The target is a type II toxin-antitoxin system RelE family toxin from Actinomycetes.

Target sequence: MSRFELVRSTTFDKRIRQLDRQVQRRVLVALYELVQLPDPTARLKPLRHSKAGLWRLRVGDYRVIVSVQNSELTVIAIDVGHRSNIYD

Starting nanobody binder, numbered sequentially along the chain: QVQLQESGGGLVQAGGSLRLSCVASGRDFSKEDFVWFRQAPGKERKFVAAILPNLPVPAESVKGRFTISRDNAKNTVHLQMNSLKPEDTAVYYCHSNEVNSPKHYWGKGTQVTVSS

A model of the two together, with the target as the first chain:
Amino acid sequence: MSRFELVRSTTFDKRIRQLDRQVQRRVLVALYELVQLPDPTARLKPLRHSKAGLWRLRVGDYRVIVSVQNSELTVIAIDVGHRSNIYD
Amino acid sequence: QVQLQESGGGLVQAGGSLRLSCVASGRDFSKEDFVWFRQAPGKERKFVAAILPNLPVPAESVKGRFTISRDNAKNTVHLQMNSLKPEDTAVYYCHSNEVNSPKHYWGKGTQVTVSS
């Protein structure tokens, strides 16, 4: 029964606490729903250039930067912010 | 060593309520999240609700009916389930993971059965 686990980085935890509580809930719901998918990348956009190898999850006007570790079945939430303030 | 133990499951009529508990032991869990998952027979395990140190995060499908809470002094997490429906029938699992680590802990589960 292959399922991904969610790991939150310290950067992500610091940044998410700065958001409105309603936004925090929407982001976390989206992340927990993401890791239930057999292939989390189905809802992700790959990042390019200096962020190549990472992925982006869109949650309304917010973006979550994630790493998908297929061998460990782990999604790492690395960073979160408003689309105008976060690299895409 | 690290152990999560669920309790509070049982058989209940539709519209009823149950309160699940998850007691964590073997380390300090005060800064970690806890997650309730459920798994119905023949179905995939599904997210029900999470609680970070001070933020409850219910899934949309249970929002307004289920409330997650925690008591850090007792390393205990609760899931208050109201207005139960037959589709809530499942084994409910408590899960915890360390911040910034792939380490995860699972309980053995507690059965919830909602009859019509």
């Amino acid at each position: 029964m292959s399922r991904f686990e969610l790991v939150r980085s310290t950067t992500f935890d610091k940044r998410i606490r700065q958001l409105d509580r309603q936004v925090q809930r929407r982001v976390l719901v989206a992340l927990y729903e993401l890791v239930q998918l057999p292939d989390p990348t189905a809802r992700l956009k790959p990042l390019r250039h200096s962020k190549a190898g990472l992925w982006r999850l869109r949650v309304g006007d917010y973006r979550v930067i994630v790493s998908v570790q297929n061998s460990e079945l782990t999604v790492i939430a690395i960073d979160v912010g408003h689309r105008s303030n976060i690299y895409d | 060593q690290v152990q999560l133990q669920e309790s509070g499951g049982g058989l209940v009529q539709a519209g009823g309520s149950l309160r699940l508990s998850c007691v964590a032991s073997g380390r300090d869990f005060s800064k970690e999240d806890f997650v309730w998952f459920r798994q119905a027979p023949g179905k995939e395990r599904k997210f029900v609700a999470a609680i970070l140190p001070n933020l409850p995060v219910p899934a949309e499908s249970v929002k307004g009916r289920f409330t997650i809470s925690r008591d850090n002094a007792k390393n205990t997490v609760h899931l208050q389930m109201n207005s139960l429906k037959p589709e809530d029938t499942a084994v409910y699992y408590c899960h915890s993971n360390e911040v910034n680590s792939p380490k995860h802990y699972w309980g053995k589960g507690t059965q919830v059965t909602v009859s019509s």

All structures and binding effects here are model predictions, not experimental findings.

In the first trial, with A50M and L52W, the binder's predicted affinity falls sharply. In the baseline, the best design so far, these CDR2 residues rest on the target: A50 on Y32, and L52 on R8 and L28. The variant has no reliable docked structure, perhaps because larger side chains overfill the space.

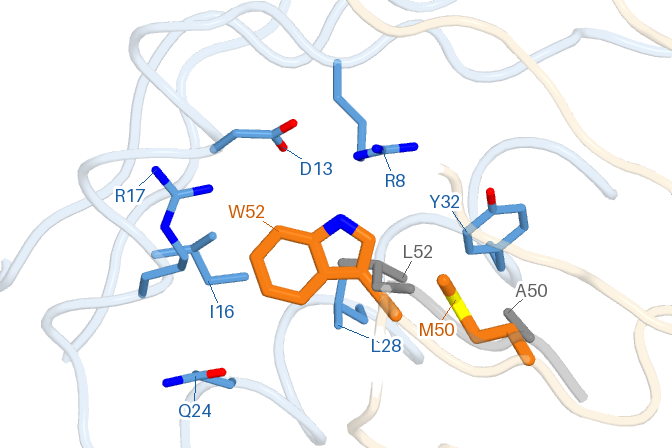
L52W and A50M near target R8, L28 and Y32, with old side chains gray, new ones orange and target residues blue. Throughout, dashed lines are the polar contacts of just the one model drawn; the discussion ignores those that don't recur across predictions.

A50F with V57I is predicted to leave the binder holding the target far less tightly. Baseline V57, also in CDR2, lies against target L28 and V29. Both changes add hydrophobic bulk, and the placement becomes uncertain. Phenylalanine is the larger jump, making crowding at target Y32 a plausible cause.

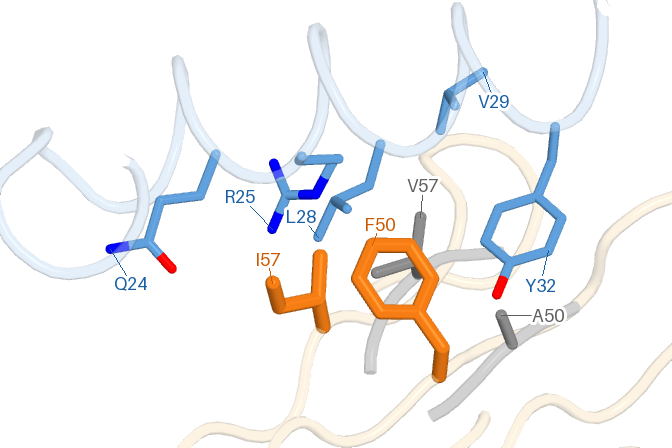
V57I and A50F near target L28, V29 and Y32.

The L55Q, N100S variant is expected to bind much less strongly. Binder L55 lies along target Q24 and R25, while N100 in CDR3 forms a backbone-to-backbone hydrogen bond with target R8. No clear binding geometry emerges. Serine can in principle keep that bond, but glutamine may cover the helix's side chains less well than nonpolar leucine.

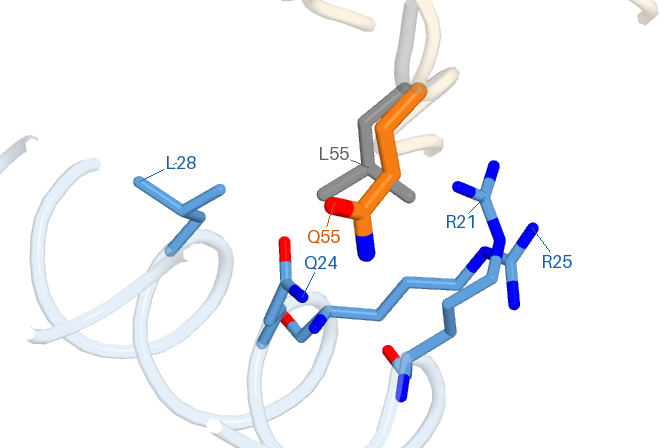
L55Q, overlaid on the earlier design's pose, near target Q24 and R25.

Once A50Y and N97T are made, the binder is predicted to grip far more loosely than the baseline. N97 in CDR3 hydrogen-bonds to the backbone of target L6, which the shorter threonine may not reach. The variant does not dock convincingly, like the others that enlarge A50, suggesting little room beside target Y32.

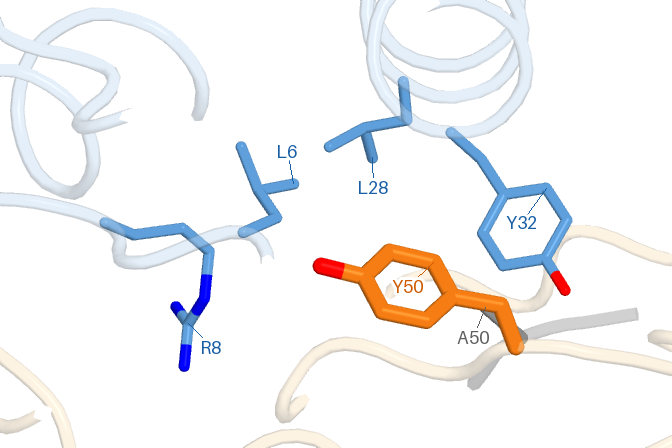
A50Y near target L28 and Y32.

For H95N with H104Q, the prediction in brief is much worse. Both CDR3 histidines meet target E5, H95 by a hydrogen bond and H104 by packing. Amides can also donate hydrogen bonds, but lack the ring's shape and potential positive charge, which may explain why no dependable complex is found.

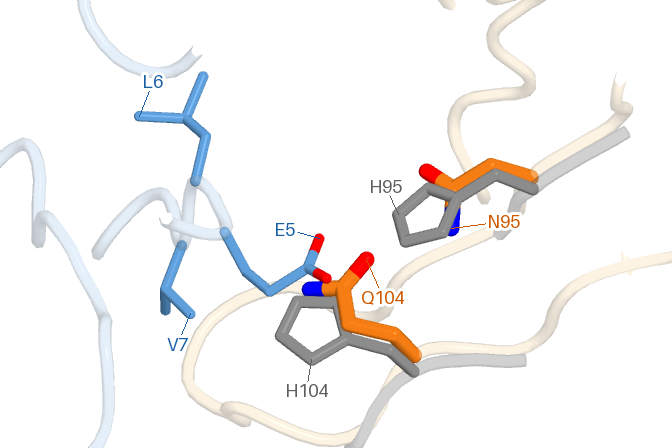
H104Q and H95N near target E5, L6 and V7.

Should the binder carry N54G and P102Y, its affinity is expected to rise. Glycine keeps the CDR2 backbone hydrogen bond to target R21. In CDR3, proline only grazes target V7, whereas tyrosine lies across E72, T74 and I76. That broader coverage is the likelier source of the gain, though neither change is tested alone. Both enter the baseline.

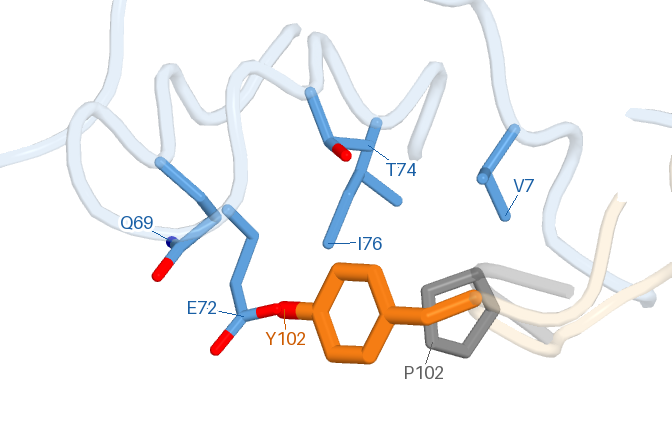
P102Y near target V7, E72, T74 and I76.

With G54N and N97R, computed affinity drops steeply, and the binder's position becomes unclear. Baseline N97 now only brushes target E5, L6 and V7. Since asparagine at 54 already bonded to target R21 in the starting design, suspicion falls on arginine, which may be too long to fit against this strand.

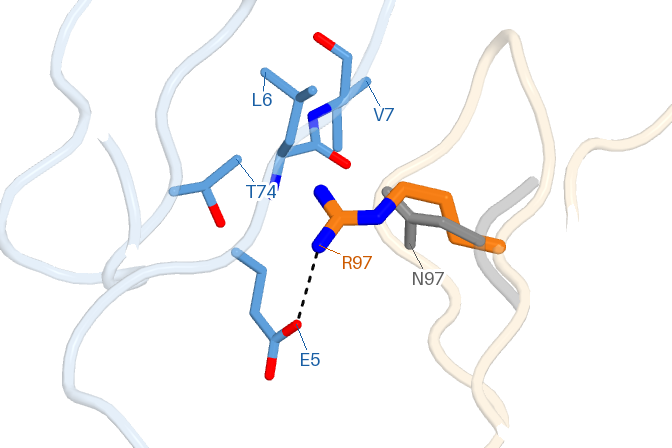
N97R near target E5, L6 and V7.

P53L with Y102F is expected to leave binding much weaker. P53 in CDR2 lightly touches target R17, and Y102 covers target E72, T74 and I76. The changes remove a backbone constraint and a hydroxyl suited to a partly polar patch. Without a trustworthy structure, their effects cannot be separated.

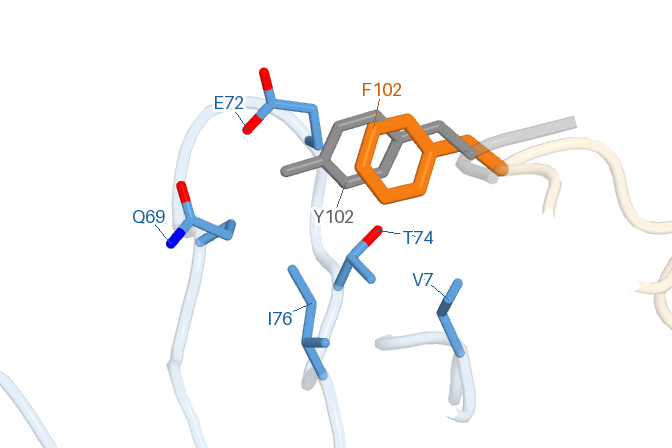
Y102F near target E72, T74 and I76.

The D33S, N100W variant is predicted to bind far less strongly. D33 in CDR1 hydrogen-bonds to target Y32 and began in a salt bridge with R8; serine scarcely reaches either. Tryptophan keeps the backbone bond to R8 and trades target T10 for S9, I76 and I78, while binder V99 takes over T10. The new packing may not repay the lost carboxylate.

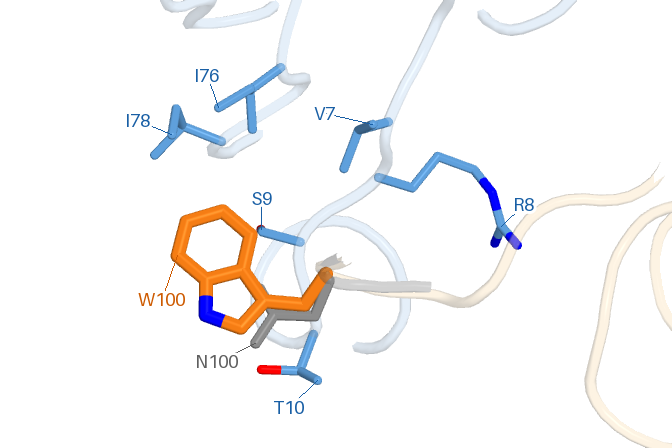
N100W near target R8, S9, I76 and I78.

Once L52K and P58K are made, the modelled grip is much looser than the baseline's, with no settled arrangement. Binder P58 makes only glancing contact with target V29. Lysine at 52 puts positive charge where leucine nestles against target R8 and L28, plausibly repelling the former and suiting the latter poorly.

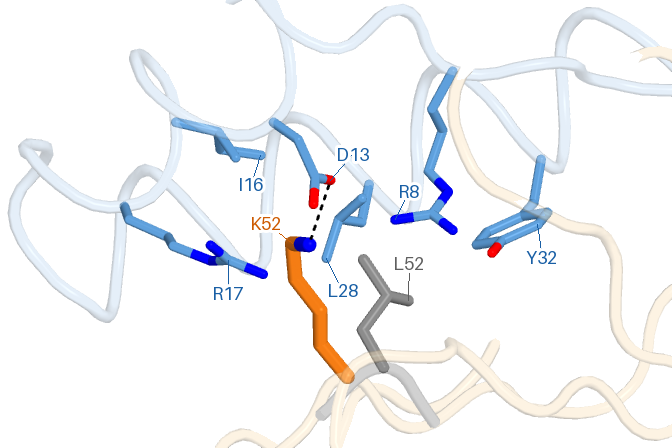
L52K near target R8 and L28.

N97E with S101F comes out, in prediction, far worse. Both CDR3 residues skim the target strand around V7, and the variant cannot be placed with confidence. Glutamate could repel target E5, and phenylalanine could crowd the strand. Light contact need not mean spare room.

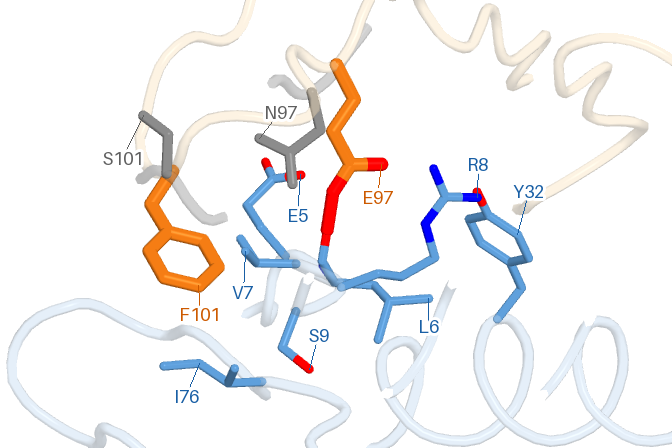
S101F and N97E near target E5, V7 and R8.

Should the binder carry L55T and H95N, its affinity is expected to fall heavily. The changes shorten the side chain resting on target Q24 and replace the histidine bonded to target E5. Docking is again unreliable. Each position has featured in an earlier loss, so either could be responsible.

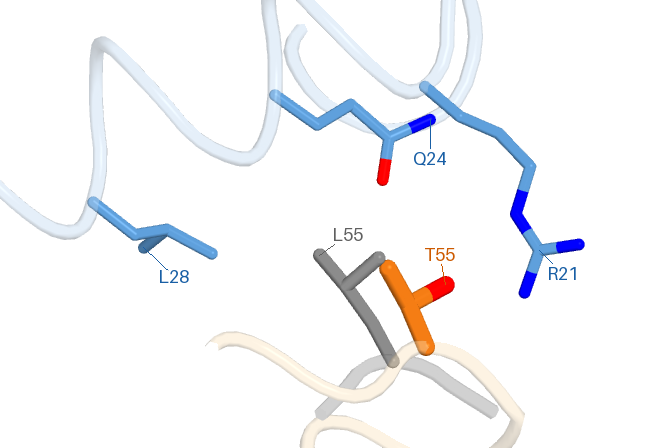
L55T near target R21, Q24 and L28.

With V35P and N100T, predicted affinity declines greatly, and no credible complex remains. Binder V35 presses on target Y32, while N100 bonds to target R8 and touches T10. Proline may disrupt the strand leading out of CDR1, and branched threonine may restrict the CDR3 backbone.

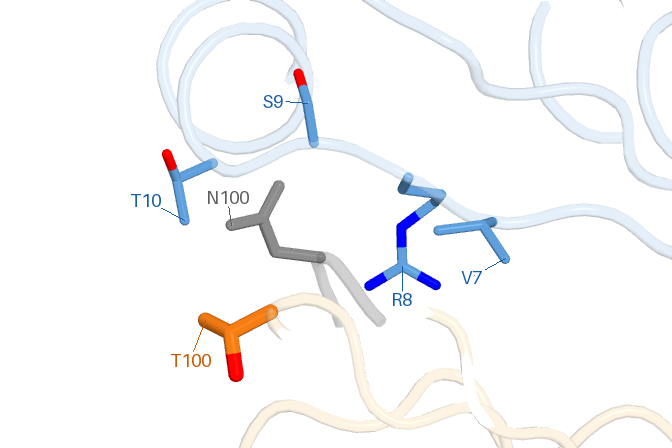
N100T near target R8, S9 and T10.

P56S with N100G is expected to leave the binder holding the target more tightly. P56 in CDR2 has no lasting contact in this baseline, whereas S56 restores the starting design's backbone hydrogen bond to target R25. G100 keeps the bond to target R8, and binder V99 takes over T10. Elsewhere, binder F47 shifts its packing from target Q36 to V29, V57 moves from V29 to R25, and Y102 leaves E72. Freer backbones may let the loops settle better. Both changes join the baseline.

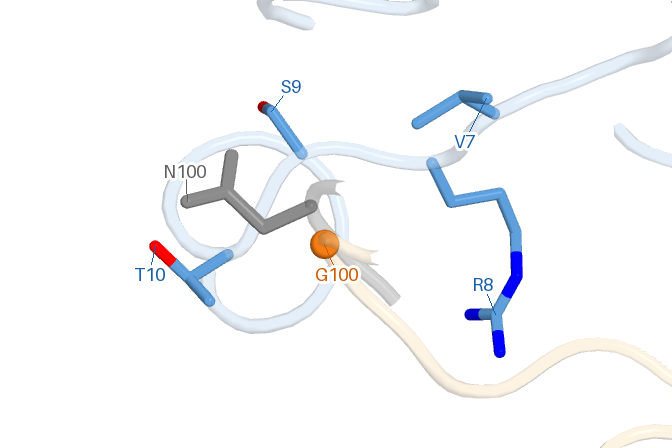
N100G near target R8, S9 and T10.

The E32R, E98M variant is predicted to bind more strongly. Neither binder position, in CDR1 and CDR3 respectively, touches the target steadily before or after. Framework R45 gains contact with target S2, but the contacts do not really explain the improvement. Both changes are carried forward.

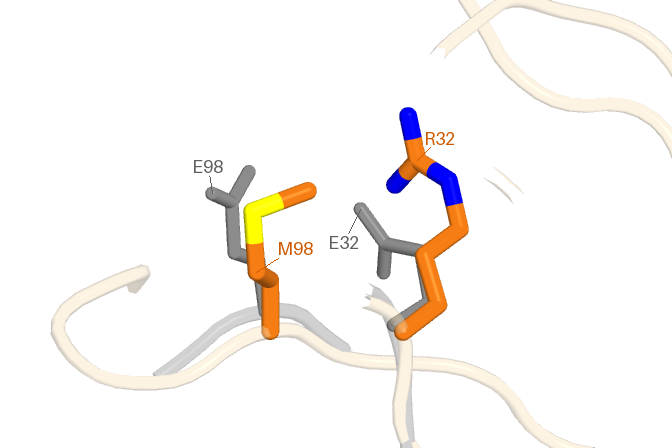
E32R and E98M, with no target residue close enough to be drawn.

Once P53D and L55R are made, the binder is expected to grip far more loosely than the baseline. Aspartate replaces P53's backbone hydrogen bond to target R17 with a salt bridge. Arginine gives up leucine's packing on target R25 and hydrogen-bonds to Q24, but lies against the like-charged R21. The binder's S56 bond and R45 contact also disappear. Repulsion and lost packing may outweigh the new polar contacts.

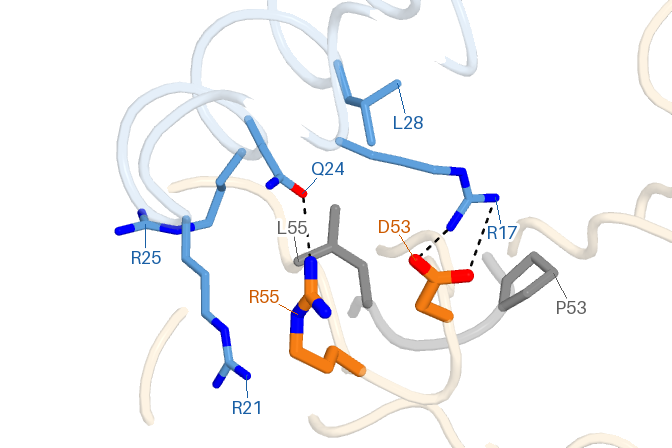
L55R and P53D near target R17, R21, Q24 and R25.

The computed verdict on D33S with L55K is much worse. Serine cannot keep the baseline's salt bridge to target R8, and lysine brings positive charge to where leucine rests on target R25. Both are plausible penalties on an arginine-rich surface, although the structure is too uncertain to confirm either.

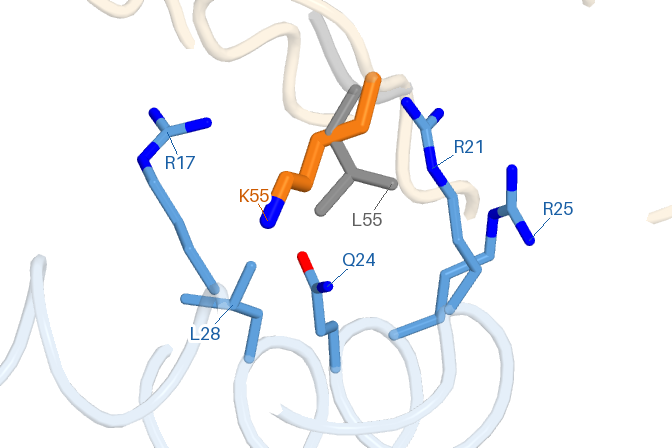
L55K, overlaid on the earlier design's pose, near target R21, Q24 and R25.

Should the binder carry S56W and H104F, its predicted affinity holds about steady. W56 loses the backbone bond to target R25, while F104 keeps target E5 and adds V7. Binder L55 and V57 gain packing on target L28 and V29, respectively, and R45 leaves S2. Gains and losses may cancel, and the baseline stands.

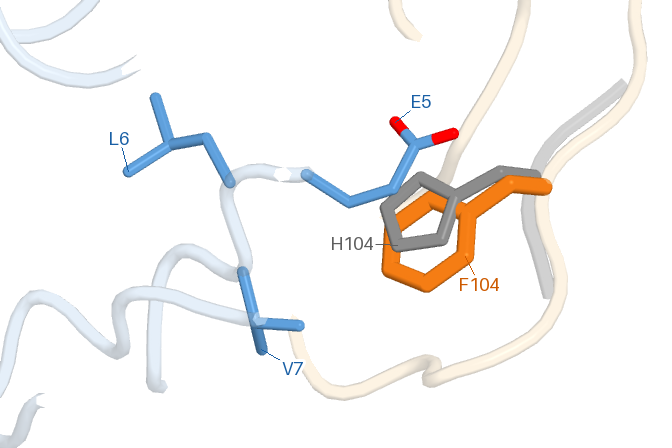
H104F near target E5, L6 and V7.

The best design overall carries E32R, N54G, P56S, E98M, N100G and P102Y. It has a confidently modelled interface and is predicted to bind far better than the starting nanobody.

Final sequence: QVQLQESGGGLVQAGGSLRLSCVASGRDFSKRDFVWFRQAPGKERKFVAAILPGLSVPAESVKGRFTISRDNAKNTVHLQMNSLKPEDTAVYYCHSNMVGSYKHYWGKGTQVTVSS

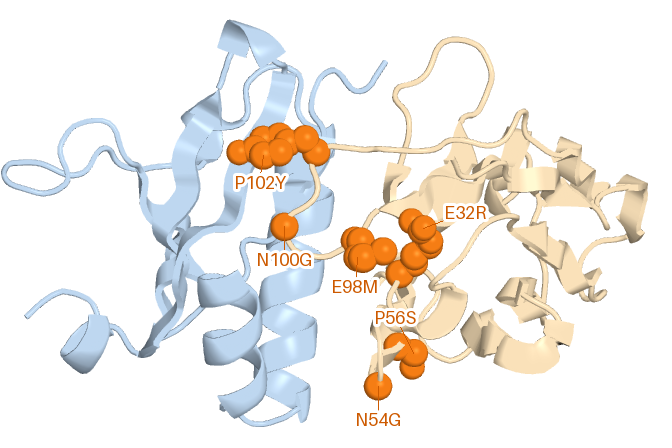
The final complex, with the target pale blue, the binder pale orange and side chains that differ from the start as orange spheres.

Because changes came in pairs, preferences at single positions are inferences. Against the target helix bearing L28, V29 and Y32, the predictions favor close nonpolar packing from binder V35, F47, L52 and V57, with a small alanine at 50. Along target R17, R21 and R25, they favor backbone hydrogen bonds from binder P53, G54 and S56, and leucine at 55.

Target R8 is best served by a salt bridge from binder D33 and a backbone bond from G100, with V99 covering target T10 and D13. Target E5 takes hydrogen bonds from binder H95 and framework W106, with a ring at 104 alongside. Binder Y102 supplies an aromatic face for target V7, T74 and I76.

The predictions argue against extra bulk at binder 50 and 52, polar or positive side chains at 52 and 55, and replacing D33, H95 or N97. They favor a close fit that spares the target's arginines any like charge, over simply adding contacts.